# Interface mutations in a minibinder against an Endozoicomonas BRO family protein

Target, a BRO family protein from Endozoicomonas: MTVFVNVENPAYGTFRLAVMSLQTGEVYYEAKPIIKALGYPDAEKVFEQLCSSGIHLQVNDEYISVIPDSDVRRLVSHSSESDARHFSQWLLKDARRSALNQMRKLNRF

Starting minibinder, 78 residues: SNPIADTVDRIEAELSPNARKHFDKMKKDIRKFRDSGAYTLSQLVRFQIKKLNEFKKYADGKVIALVNELIALLKELL

Predicted structure:
């Protein structure tokens, strides 16, 4: 199972999460919007340098790179953005919970 | 609370034995679709609405009205 859910942050815009399992709550995060939100200038280079557990997924005709929690935390740790920790807490807690909750509403079937 | 779940519970409470058989098959088909691929949330919602519309032919008027309520709730996720 892989289901893509968009979650909006009022300050930074929309982030796409890939829900991999409702049973384990495993979620991956689309890398490029996060890298840009953390102030990095070159998302492709930063992905290659810092996102060691990243994978590539296809949704319809689009190919995207997604990363687990550990890669998000690594991006935050190297970011000079003053809001990086607060953003990370929202993403890994509130955004993750929102995506799982939206999927659980549909999982009544 | 979860209005989608509440509405499904109301539908299941009103199903005849034959309608229940088809509703249970529909639920299995929805789970199989979700588990077989990579989809957006909107694609899953649209698939569920499609299967619910197909299910109506096995339902009486009261169940059809509840199914239409469920479809309206699902459309709010689009």
């Amino acid at each position: 199972m892989t289901v893509f859910v968009n979650v909006e942050n009022p300050a930074y815009g929309t982030f796409r999460l890939a829900v991999m399992s409702l049973q384990t709550g495993e979620v991956y995060y689309e890398a490029k919007p996060i890298i840009k939100a953390l102030g990095y200038p070159d998302a492709e280079k930063v992905f290659e340098q810092l996102c060691s557990s990243g994978i590539h997924l296809q949704v319809n005709d689009e190919y995207i790179s997604v990363i687990p929690d550990s890669d998000v935390r690594r991006l935050v740790s190297h970011s000079s953005e003053s809001d990086a920790r607060h953003f990370s807490q929202w993403l890994l807690k509130d955004a993750r919970r929102s995506a799982l909750n939206q999927m659980r509403k549909l999982n009544r079937f | 609370s979860n209005p989608i779940a509440d509405t499904v519970d109301r539908i299941e409470a009103e199903l005849s034995p034959n309608a229940r058989k088809h509703f249970d098959k529909m639920k299995k088909d929805i789970r199989k679709f979700r588990d077989s691929g990579a989809y957006t949330l909107s694609q899953l919602v649209r698939f569920q609405i499609k299967k619910l519309n197909e299910f109506k032919k096995y339902a009486d008027g009261k169940v059809i009205a509840l199914v239409n309520e469920l479809i309206a709730l699902l459309k709010e996720l689009l």

The site comprises the target's N-terminal segment (M1 to V5), nearby Q58 to N60, and its C-terminal helix and tail (Q102 to F109). A binder loop and the start of helix 3 form backbone hydrogen bonds with target T2 and F4. Binder helix 1 forms salt bridges with target R108, and helices 1 to 3 surround target F109. All structures are predicted, and each mutation's effect is inferred from a model's assessment of the interface, not measured.

## Contacts with the target's two ends

R34F, in binder helix 2, makes the design far less likely to bind, by the model, than the starting sequence, which is the initial reference. Phenylalanine still touches target M1 but cannot reproduce arginine's hydrogen bond to target N107. Binder G37 also loses its backbone bond to target T2, so lost polar contacts may contribute.

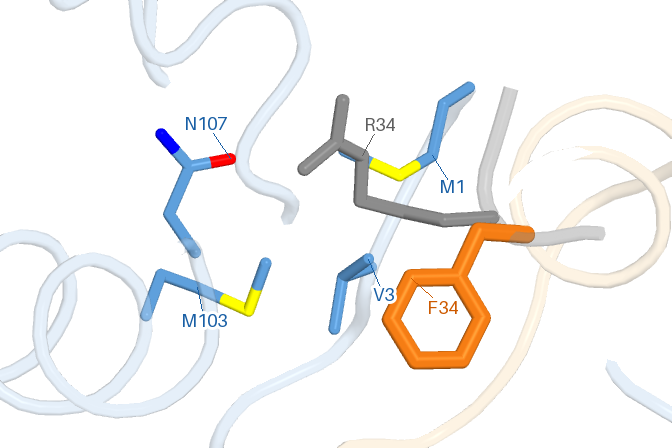
R34F near target M1, V3, M103 and N107, with the old side chain gray, the new one orange and target residues blue. The close-ups each come from a single predicted structure, whose polar contacts are dashed; the discussion ignores those that don't recur across predictions.

Combining R34F with the loop mutation G37L also leaves predicted binding far less likely. The model cannot place this variant reliably, so its contacts cannot be read and the role of G37L is unresolved.

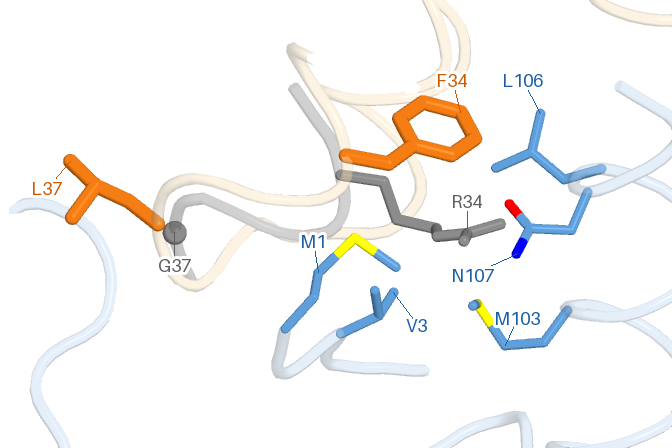
R34F and G37L with target M1, V3, M103, L106 and N107.

N2S, near the binder's N-terminus, leaves the modelled likelihood of binding about the same. Asparagine rests against target K105, whereas the shorter serine has no consistent partner, suggesting that this contact is dispensable.

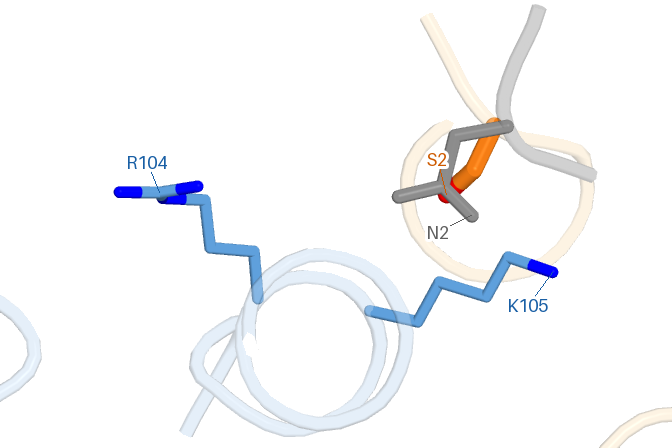
N2S beside target R104 and K105.

## The pairing loop and helix 3

With L41E and Q48S, both in helix 3, the model finds binding less likely. E41 keeps the backbone bond to target F4 and hydrogen bonds to Q102, but gives up leucine's contacts with target V5 and L106. S48 only grazes target F109, against which glutamine rested. Either a charge among nonpolar groups or the shorter side chain at 48 could be responsible.

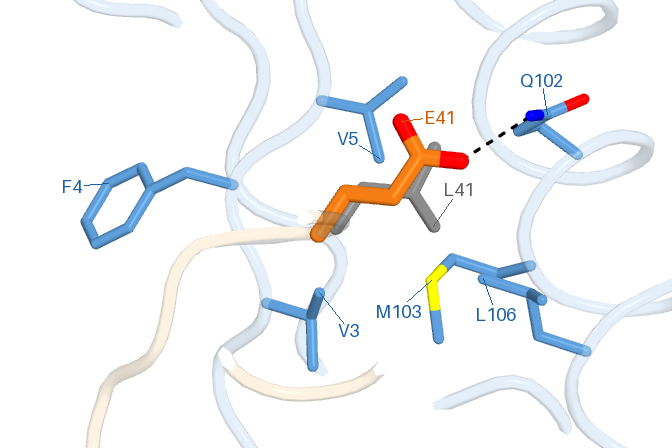
L41E among target V3, F4, V5, Q102, M103 and L106.

The variant carrying A38E in the loop and L41M is less likely to bind, by the model. E38 retains contact with target T2 and adds a hydrogen bond to the backbone of Q58, while M41 keeps leucine's partners and adds target V3 and M103. These added contacts do not explain the decline.

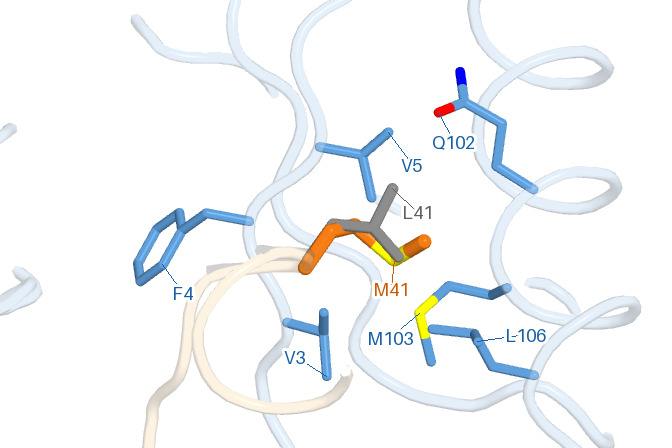
L41M among target V3, F4, V5, Q102, M103 and L106.

Together, the loop mutations A38P and Y39W raise the predicted likelihood of binding, and this variant becomes the reference. Proline extends alanine's contact with target T2 to F4, and W39 preserves tyrosine's backbone bonds to both. Some contacts disappear, including the backbone bond from binder G37. Proline may stiffen the loop in a shape suited to pairing, but the two mutations are not separated here.

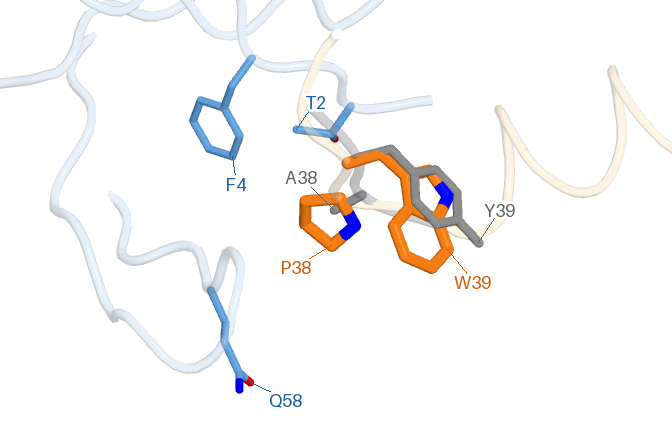
A38P and Y39W beside target T2, F4 and Q58.

## Helices 1 and 2 and the adjoining loop

F23W, in helix 2, makes no appreciable difference to the prediction. Phenylalanine has no stable target contact, and the larger tryptophan only brushes target F109, consistent with a peripheral position.

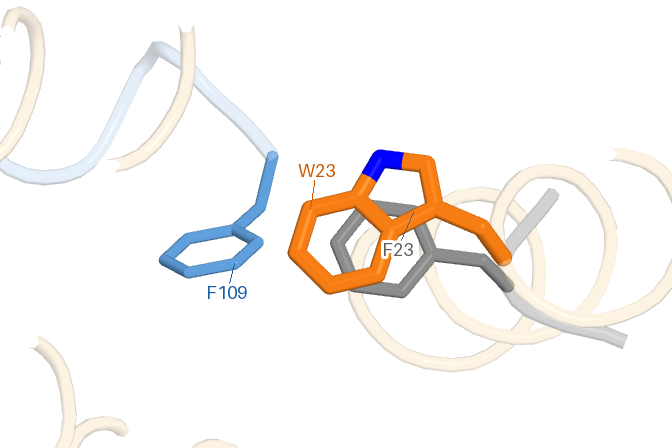
F23W near target F109.

Introducing D9N in helix 1 with R34S in helix 2 lowers the modelled likelihood of binding. The salt bridge from D9 to target R108 becomes a hydrogen bond from a neutral amide, and S34 scarcely reaches target M1, which arginine lay against. Either change could matter. R34 has no bond to target N107 in this reference, so loss of that bond is not the cause.

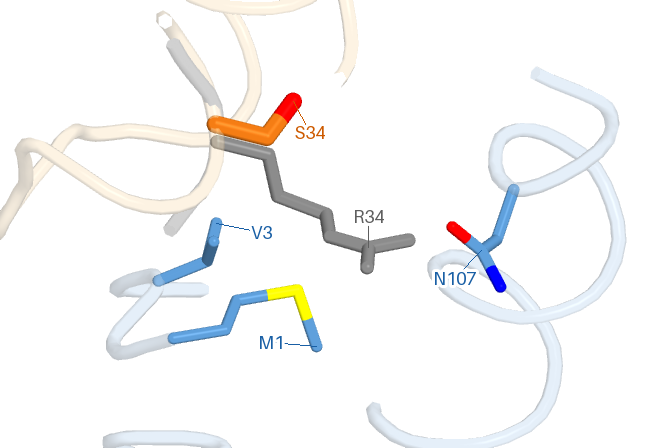
R34S with target M1, V3 and N107.

When the loop carries P38S and W39H, binding is predicted to be less likely. H39 maintains the backbone bonds, but serine makes only glancing contact with target T2 and F4, where proline sat closely. Looser packing or a more flexible loop is plausible, although histidine may contribute.

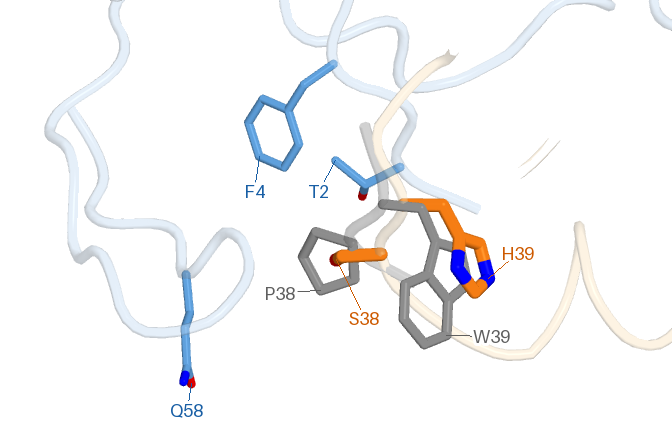
P38S and W39H beside target T2, F4 and Q58.

The helix 1 variant R10K is about as likely to bind as the reference, by the model. The positive charge is conserved, and neither side chain engages the target consistently.

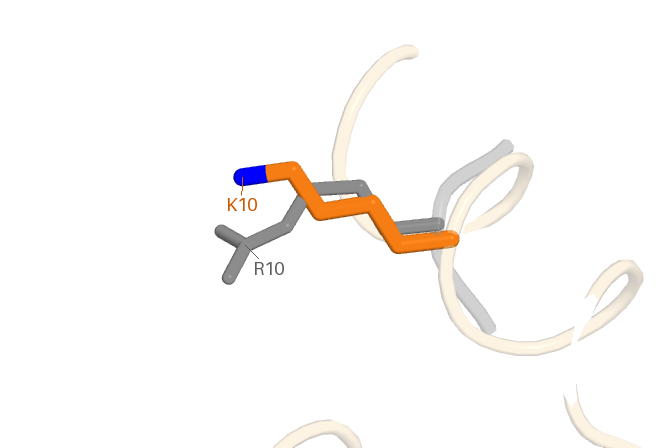
R10K, with no target residue close enough to be drawn.

## Around target N60 and F109

R34V in helix 2 with Q43H in helix 3 sharply reduces the predicted likelihood of binding. In the reference, R34 lies against target M1 and Q43 hydrogen bonds to target N60; the variant has no dependable placement for comparison. The result matches the other R34 replacements, but Q43H may share responsibility.

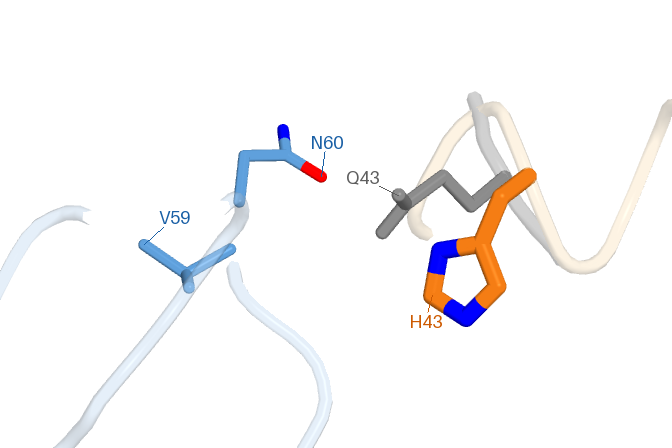
Q43H near target V59 and N60, with the variant superimposed on the reference pose.

With I30W, in helix 2, the prediction is essentially unchanged. Tryptophan keeps isoleucine's contact with target F109 and also reaches L106, while binder M26 and L52 lose touch with F109. The added bulk seems to redistribute packing without improving it.

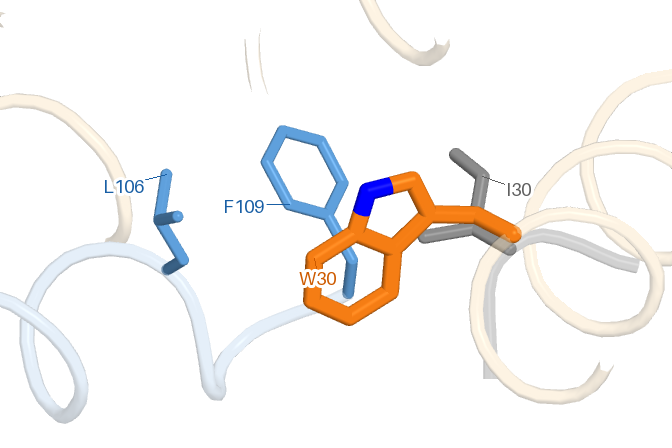
I30W against target L106 and F109.

T40Y, in the loop, makes binding far less likely, by the model. Threonine only skirts target V3, F4, V59 and N60, and the tyrosine variant cannot be positioned with confidence. A large ring may not fit between binder residues 39 and 41, which both pair with the target backbone, though no reliable contacts confirm this.

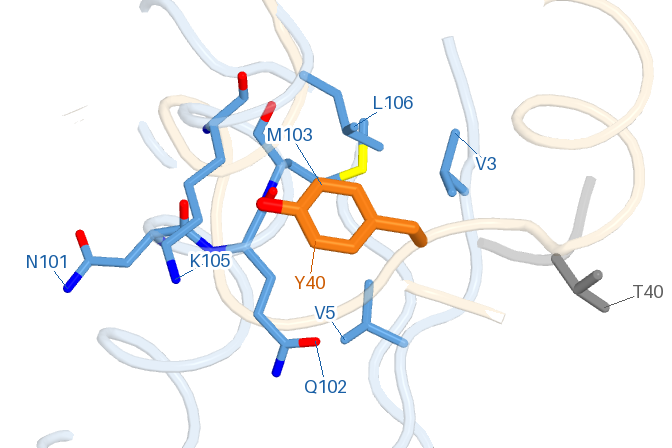
T40Y superimposed on the reference pose, near target V3, V5, Q102, M103 and L106.

R31T, in helix 2, leaves predicted binding about as likely as before. Arginine lies against target F109 and hydrogen bonds to its backbone, and threonine does neither. These interactions appear dispensable, perhaps because other binder residues still surround the ring.

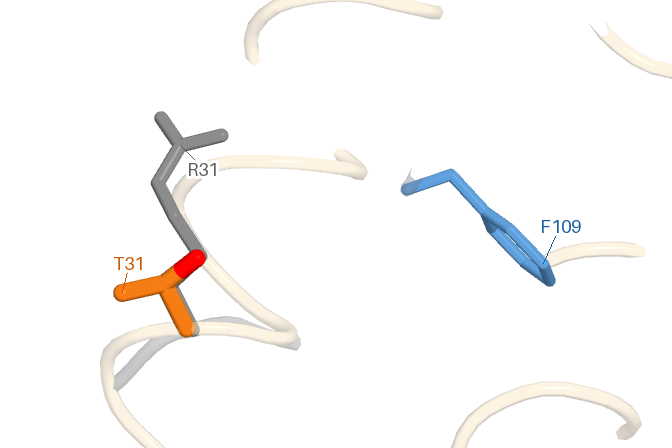
R31T near target F109.

## Packing against the target's strands and helix

The loop mutation P38L lowers the computed likelihood of binding. Leucine retains contact with target T2 and F4 and adds L57, so lost packing does not account for the result. This single mutation suggests that proline's compact, constrained ring matters more than hydrophobic reach.

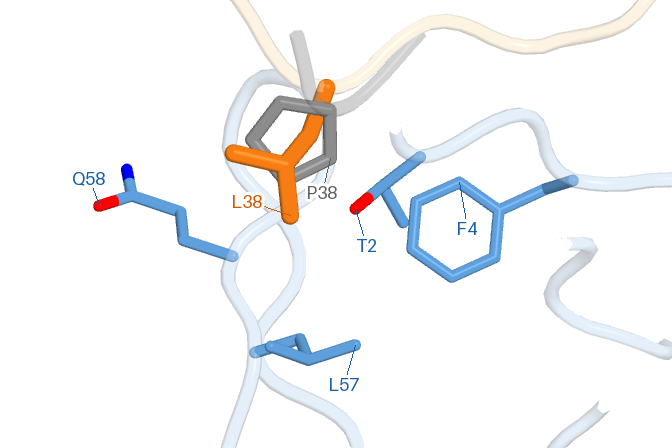
P38L with target T2, F4, L57 and Q58.

W39I in the loop with L70A in helix 4 gives a design more likely to bind, by the model, and both join P38 in the new reference. I39 keeps the backbone bonds to target T2 and F4 and adds contact with V3, while A70 gives up leucine's contact with target F109. Binder P38 shifts from target F4 to V59. Isoleucine's β-branched side chain suits strand geometry, which may help, but neither mutation is tested alone.

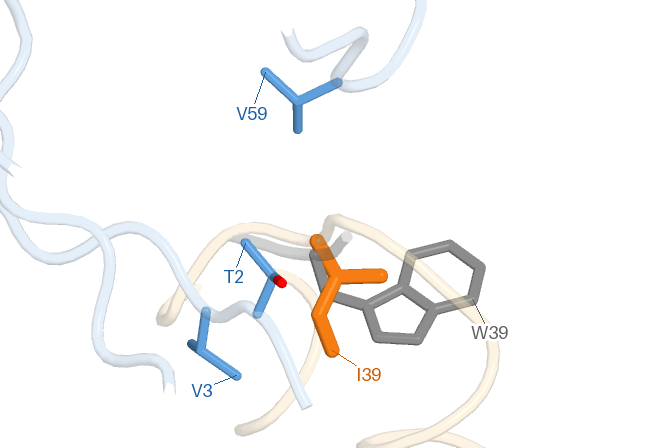
W39I beside target T2, V3 and V59.

Q48H, in helix 3, increases the predicted likelihood of binding and is retained. Histidine keeps glutamine's contact with target F109 and adds L106, suggesting that its flat ring fits where the target's helix meets its tail. Nearby, binder L44 gains contact with target V3, while binder V45 loses contact with L106.

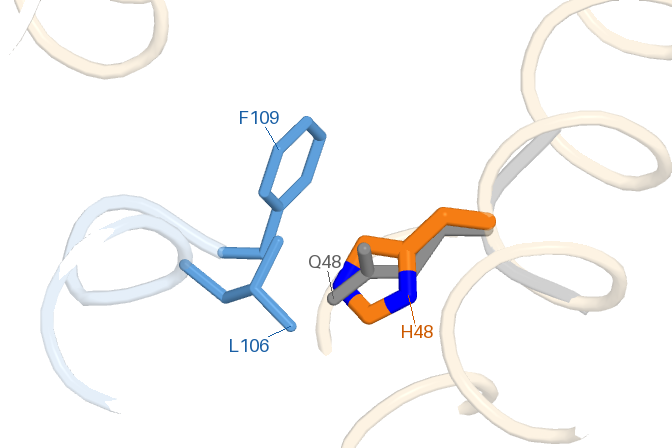
Q48H against target L106 and F109.

## The interface as a whole

The best design carries A38P, Y39I, Q48H and L70A relative to the start and is far more likely to bind, by the model, with a confidently predicted interface.

Its sequence is: SNPIADTVDRIEAELSPNARKHFDKMKKDIRKFRDSGPITLSQLVRFHIKKLNEFKKYADGKVIALVNEAIALLKELL

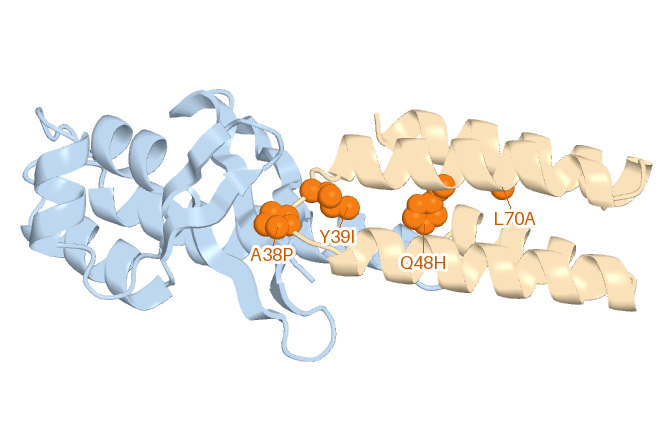
The whole final complex, with the target pale blue, the binder pale orange and side chains that differ from the start as orange spheres.

The predictions favor a binder that pairs with the backbone of target T2 and F4 through positions 39 and 41. The preferred arrangement has proline at 38, threonine at 40 and leucine at 41, with isoleucine at 39 supported only alongside L70A. At the target's other end, they favor histidine at binder position 48, against L106 and F109, in a largely nonpolar pocket that includes binder V8, M26, I30 and L52. The favored design also retains R34 against target M1, D9 paired with target R108 and Q43 bonded to target N60, although only R34 is tested alone.

The predictions argue against phenylalanine at binder position 34, leucine at 38 and tyrosine at 40. On the weaker evidence of paired mutations, they also disfavor glutamate or methionine at 41 and serine at 34, 38 or 48. Positions 2, 10, 23, 30 and 31 tolerate the substitutions tried without benefit, and added contacts alone do not reliably make predicted binding more likely.